The binder covered a surface formed mainly by the β-strands of its target, an aminomethyltransferase C-terminal domain-containing protein from Actinomycetota. Its first strand ran along an exposed strand edge of the target, and its third helix lay across the neighbouring sheet. All structures and binding effects described here came from calculation, and none from experiment.

Target sequence: MVACQPDNGSVVPEEAAQILRSGTTEIVGRVTSSRMSPTLNRSICLAQVTKEFAAPGTSLEVLLVSGERITATVQEHHAHFDPEGVRLRG

Starting binder sequence: SLKPRRYTVTLTFGKSLISEEERKILSELDGKEVDPEILEKLPDIELFFEMYLEALGLEPFEIVRLKVEKLSENRFRVTFVIDVWEN

Co-folded model of the target and the binder:
Amino acid sequence: MVACQPDNGSVVPEEAAQILRSGTTEIVGRVTSSRMSPTLNRSICLAQVTKEFAAPGTSLEVLLVSGERITATVQEHHAHFDPEGVRLRG
Amino acid sequence: SLKPRRYTVTLTFGKSLISEEERKILSELDGKEVDPEILEKLPDIELFFEMYLEALGLEPFEIVRLKVEKLSENRFRVTFVIDVWEN
Repeated sequence: MVACQPDNGSVVPEEAAQILRSGTTEIVGRVTSSRMSPTLNRSICLAQVTKEFAAPGTSLEVLLVSGERITATVQEHHAHFDPEGVRLRG
Repeated sequence: SLKPRRYTVTLTFGKSLISEEERKILSELDGKEVDPEILEKLPDIELFFEMYLEALGLEPFEIVRLKVEKLSENRFRVTFVIDVWEN
């Protein structure tokens, strides 16, 4: 899962919007969450993409429900999470 | 289940994910473990964290505390300790 920002920060893609390889109809991922940040005055997204598209600086092509294709840029973001968690026994 | 699981989630925030005001606050918090009330002053940190947890299905959750580490002038590592109520 990667963080990405639409290059036009006024665009907020729909959840589940398809991500396509630029200039093609090949699906390489989807938007999993999308929000407008009023403090940054721009949109921010989370997306699942194939490993080829996960590097920061990668350009993604997002298909909107209107049929418009917009570009988004993968952001530098690192996450560490232990999926088992820690049992709360004190 | 009424007993939560405790998770530690570490996110790294760069220049594009935080405002200038948030960057200044995070710099002041470097090396400190703080209460989640500070997130009222860090709305983009809180927003992105909530988006991340929702995408992972870790809800409902409660933030117990967080720690801020300055990695560079524009890069911060924020470690969240959370309780998640899984069913």

Each step applied one or more replacements to the binder and compared the result with the running best, which was at first the starting design.

Step 1 introduced P43E/F48H into the third helix. Binder P43 had only grazed target T39, whereas F48 had rested against target A3, I44, L46 and H77. Predicted binding was much weaker, and the pair was discarded. The variant could not be placed reliably on the target. A polar histidine may have suited this largely hydrophobic patch poorly, although the exchange of proline for glutamate could also have contributed.

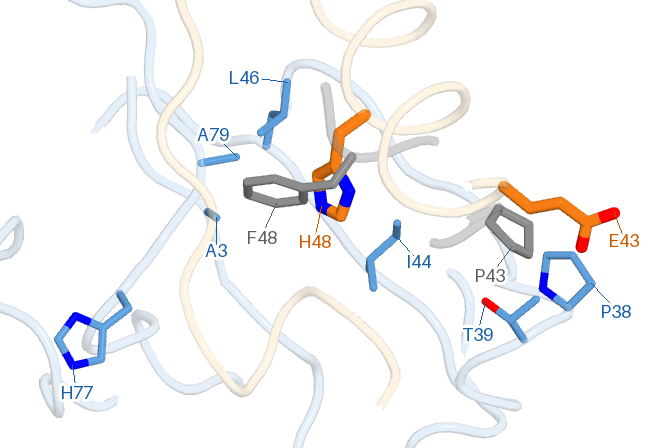
F48H and P43E near target A3, T39, I44, L46 and H77, with old side chains in gray, new ones in orange and target residues in blue. These views use one predicted model apiece and draw its polar contacts as dashes; the text counts only contacts that most of the models share.

Step 2 tested A55S, further along the same helix, where the alanine touched target M1. The replacement was predicted to be harmless but offered no advantage, and it was not retained. The serine kept the M1 contact and formed a hydrogen bond to target T32. Binder E54 gained a hydrogen bond to target S33 but also approached the similarly charged target E15, so gains and costs may have cancelled.

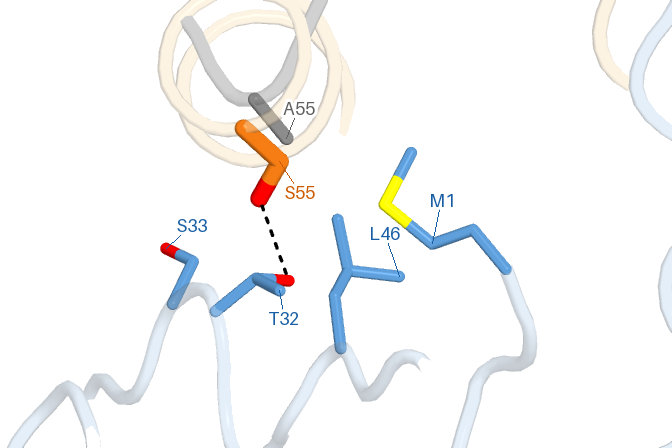
A55S with target M1, T32, S33 and L46.

Step 3 made L17A in the loop after the first strand, where the leucine lay against target I44. This was predicted to weaken binding greatly and was rejected. No dependable arrangement of the complex emerged. Because the replacement was made alone, it suggested that the leucine supplied hydrophobic bulk that a methyl group could not provide.

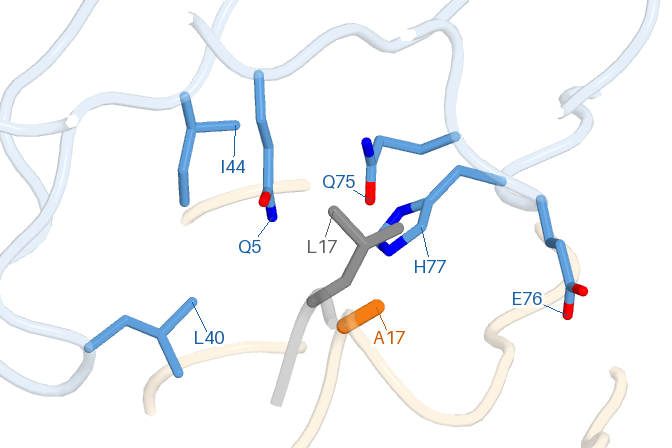
L17A with target Q5, L40, I44, Q75 and H77.

Step 4 combined T12K/S16L/R75N/D83L. Binder T12 had paired through its backbone with target H78, and S16 had hydrogen-bonded to target Q5 and Q75. Binder R75 had formed a salt bridge with target E76, while D83 had only brushed target L88. The variant was inferior by the score and was set aside. K12 still touched H78 but lost the backbone pairing, L16 kept only its backbone bond to Q5, and N75 and L83 made no lasting contact. The loss of several polar links probably mattered, but their shares could not be separated.

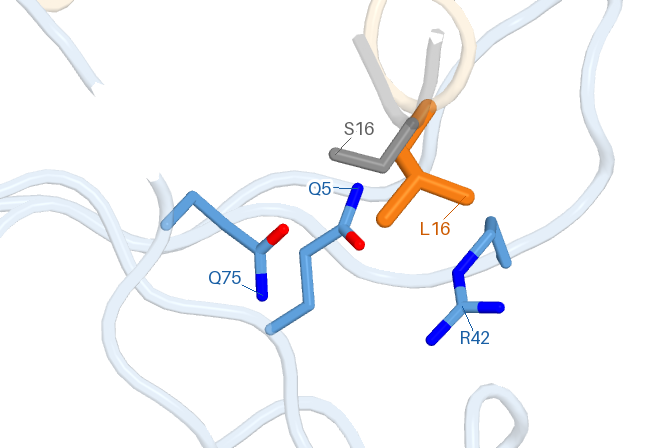
S16L with target Q5, R42 and Q75.

Step 5 examined T10S, at a first-strand residue whose backbone paired with target H80. Predicted binding was essentially unchanged, and threonine stayed. The serine preserved the pairing, and binder T12 added a backbone hydrogen bond to target H77. The methyl group of T10 thus seemed dispensable, as might be expected for a contact made by the main chain.

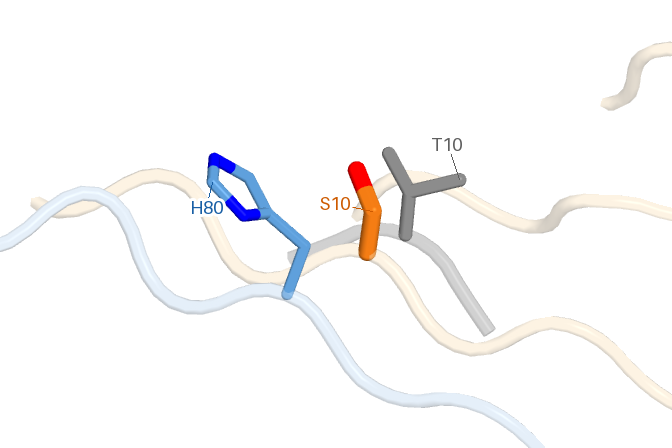
T10S beside target H80.

Step 6 brought together Y7K/T8S/L11F/I18N. Binder Y7 had lain against target F81 and G85, and L11 against target H77 and A79. T8 had lightly touched target H80, F81 and D82, as I18 had target L40. The design was predicted to bind worse and was dropped. S8 gained backbone pairing with D82, but K7 retained only F81 and F11 only A79, while N18 stayed marginal. Binder L17 and F48 both lost contact with target I44. The altered strand may have seated the binder less snugly, though no single replacement could be blamed.

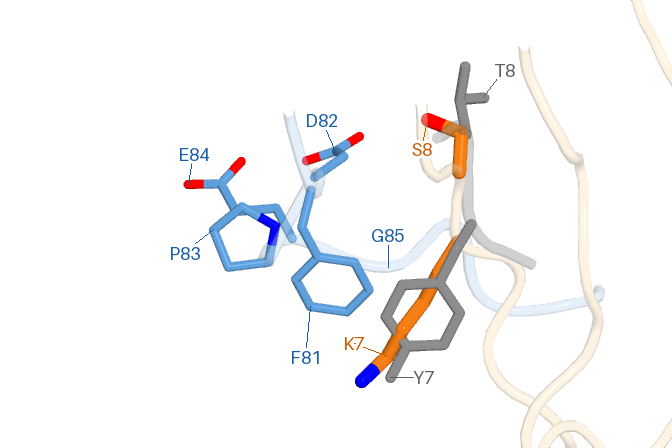
Y7K and T8S along target F81, D82, P83, E84 and G85.

Step 7 tried V9F, where the valine touched target F81. The variant was level with the running best by the score and was not adopted. The phenylalanine reached target A79 and H80 as well as F81, and binder Y52 formed a hydrogen bond to target H77. There was evidently room for a ring in the model, but the broader contact brought no predicted benefit.

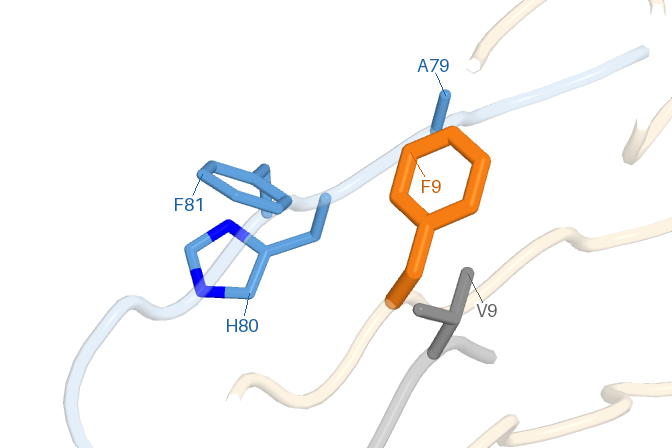
V9F with target A79, H80 and F81.

Step 8 applied T10Q/L11K to the middle of the first strand, where T10 paired with target H80 and L11 met target H77 and A79. The pair was predicted to be very harmful and was abandoned. The position of the binder became too uncertain to assign contacts. A plausible cause was the lysine's charge at a site that had held a hydrophobic side chain, although the glutamine was not tested separately.

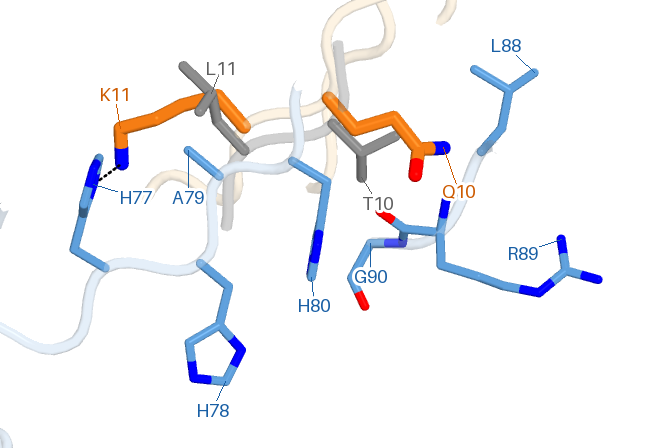
T10Q and L11K with target H77, H78, A79 and H80.

Step 9 made F48L, at the helix residue facing target A3, I44, L46 and H77. It was predicted to strengthen binding, and the variant became the running best. The leucine touched only L46 and H77, but H77 gained a contact with binder L17 and hydrogen bonds with binder Y52 and the T12 backbone. A smaller, still hydrophobic side chain may have let the helix and strand settle better around this histidine. Similar additions had appeared in step 7 without benefit, however, so they were at most a partial explanation.

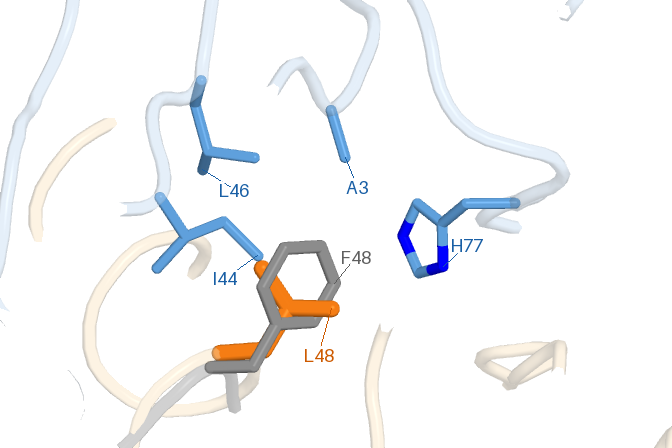
F48L with target A3, I44, L46 and H77.

Step 10 returned to A55S, now in the presence of L48, with the alanine again resting on target M1. Predicted binding was about the same, and the running best stood. The serine once more bonded to target T32, and binder E54 to target S33, while binder Y52 lost its hold on target H77. As before, the new hydrogen bonds appeared to be offset by other changes.

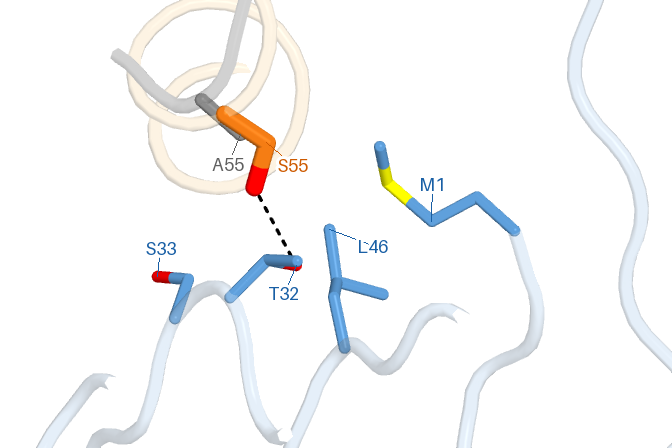
A55S in the L48 design, with target M1, T32, S33 and L46.

Step 11 tested A55S/L56I at the end of the third helix, where A55 touched target M1 and L56 now touched target F81. This variant was superior by the score, and both replacements were carried forward. S55 bonded to target T32, and I56 remained against F81. Binder Y7 and F13 gained contacts with target G85 and H77, respectively, while binder L11 lost H77. Since A55S alone had been neutral, the gain probably required the isoleucine, either by itself or together with the serine. Its branched shape may have fitted better beside F81, but the contacts did not establish this.

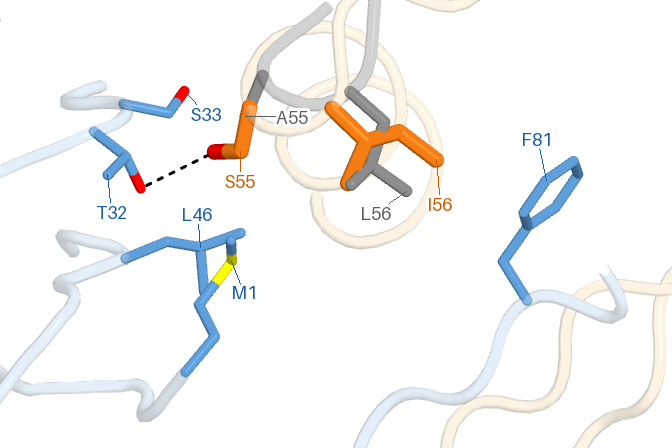
A55S and L56I with target M1, T32, S33, L46 and F81.

Step 12 introduced Y7E/L17F. Binder Y7 had covered target F81, P83 and G85, and L17 had nestled among target Q5, I44, Q75 and H77. Predicted binding was weaker, so neither replacement was kept. E7 bonded to the backbone of target E84 but lost G85. F17 exchanged Q5 for target A3, and binder F13 lost its contact with H77. A carboxylate may have been unwelcome beside this acidic target loop, or the ring at position 17 may have crowded its neighbours.

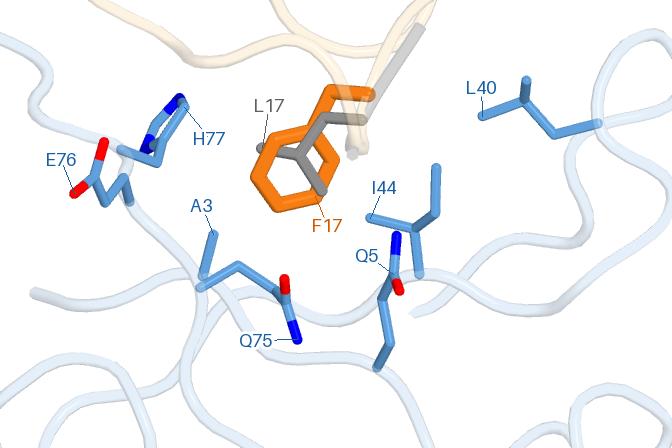
L17F with target A3, Q5, I44, Q75 and H77.

Step 13 made R6K/E86K. Binder R6 had paired with the backbone of target V86 and leaned on target L88, while binder E86 had marginal contact with target R87. The pair was predicted to weaken binding and was rejected. Neither lysine engaged the target consistently, and binder P4 and Y7 lost contact with target L88 and G85, respectively. The start of the strand seemed to have loosened, perhaps partly because the added positive charge was unfavourable near the target's arginine-rich tail.

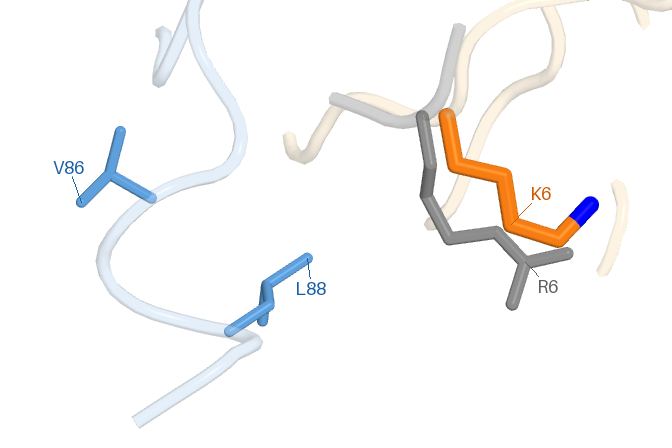
R6K with target V86 and L88.

Step 14 combined T10P/L17I, at the residue paired with target H80 and the loop residue touching target Q5, I44, Q75 and H77. The design was predicted to bind far worse and was discarded. P10 only skimmed the target strand, and the pairing of binder R6 and T8 with target V86 and D82 also disappeared. I17 kept Q75 and H77 but lost Q5 and I44. Proline lacks the amide hydrogen needed for regular strand pairing and was a likely cause, although the isoleucine may have added to the loss.

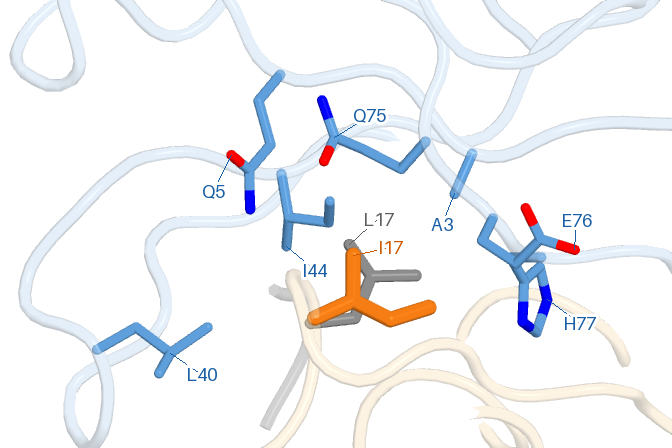
L17I with target Q5, I44, Q75 and H77.

Step 15 applied T12S/F13I/E21N/D83G. Binder T12 had paired with target H78, and F13 had rested on target H77. E21 had made no regular contact, and D83 had only grazed target L88. Predicted binding was stronger, and all four replacements entered the running best. S12 preserved the backbone pairing, I13 touched target E76 and H77 only lightly, and N21 and G83 stayed clear of the target. Binder L48 now lay against H77 and D44 against target T39, while binder R6 lost its pairing with target V86. Less bulk near H77, or the removal of two negative charges, might have helped, but no replacement could be credited individually.

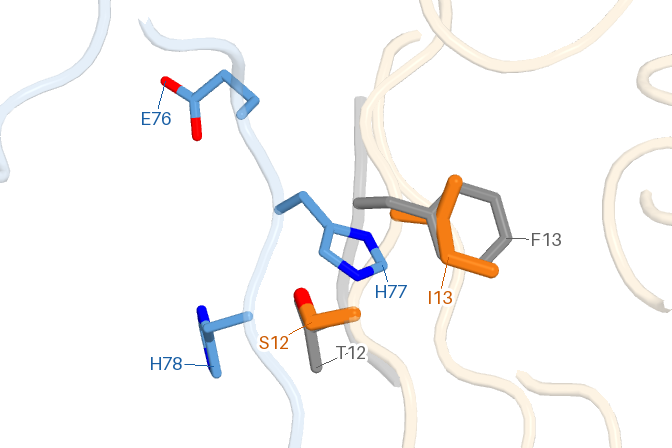
T12S and F13I with target E76, H77 and H78.

Step 16 tested S12T/S55A/F61Y/R75K. Binder S12 had paired with target H78, S55 had touched target M1 and bonded to T32, and R75 had formed a salt bridge with target E76. F61 had no persistent contact. The variant was markedly inferior by the score and was not kept. T12 and K75 preserved the pairing and the salt bridge, and Y61 remained away from the target. A55 could not hydrogen-bond to T32, and binder E50 lost a salt bridge with target R35. These changes did not readily account for so large a drop, particularly as T12 and A55 had been tolerated earlier.

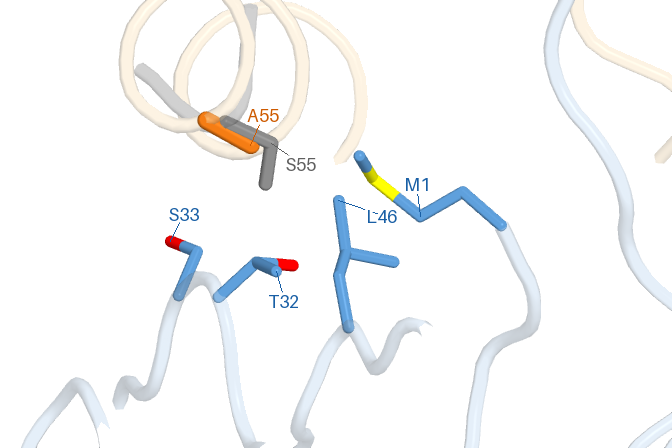
S55A with target M1, T32, S33 and L46.

Step 17 made E86D near the binder's C-terminus, where the glutamate had no sustained contact with the target. The replacement was predicted to be neutral, and the running best was unchanged. The aspartate likewise stayed off the interface, consistent with little effect from shortening a peripheral side chain while keeping its charge.

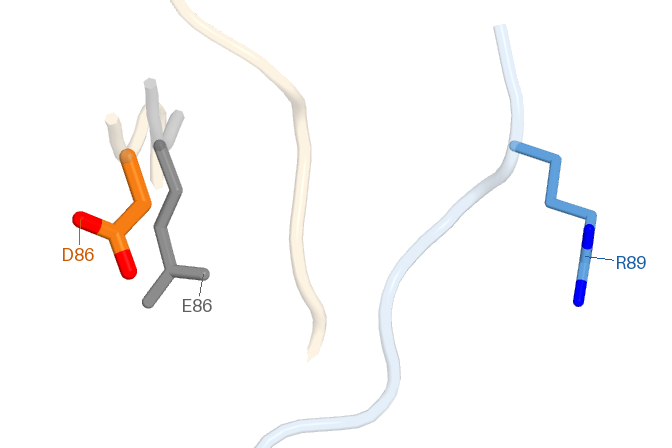
E86D with target R89.

The best design overall was that of step 15, which carried T12S/F13I/E21N/F48L/A55S/L56I/D83G. It was predicted to bind far better than the starting design, and its interface was modelled with confidence.

Final binder sequence: SLKPRRYTVTLSIGKSLISENERKILSELDGKEVDPEILEKLPDIELLFEMYLESIGLEPFEIVRLKVEKLSENRFRVTFVIGVWEN

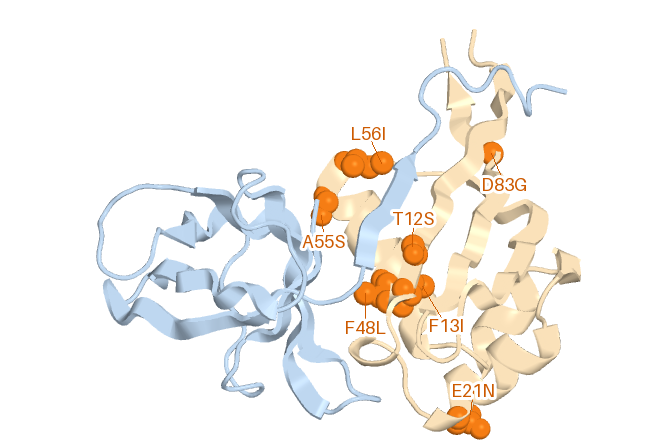
The whole final complex, with the target in pale blue, the binder in pale orange and the side chains that differ from the start as orange spheres.

Overall, the predictions favoured an unbroken binder strand along the target's exposed edge, with binder positions 8, 10, 12 and 14 paired to the backbone of target D82, H80, H78 and E76. Serine or threonine served at positions 10 and 12. Hydrophobic side chains accompanied this pairing in the best design: L11 against target H77 and A79, and Y7, I56 and L58 around target F81. Binder M51, which was never varied, covered target S33 to R35 and I44 to L46. The clearest individual preferences were for leucine over alanine at position 17, beside target I44, and leucine over phenylalanine at position 48, beside target H77.

At the rim, the best design placed binder S16 by target Q5 and Q75, S55 by target T32, E50 by target R35 and R75 by target E76, although an extra hydrogen bond did not by itself improve predicted binding. The predictions argued against stripping the side chain from position 17. With less certainty, because these replacements came in combinations, they also disfavoured proline in the pairing strand, charges at positions 7 and 11, histidine at position 48 and the loss of the polar contacts at positions 16 and 75.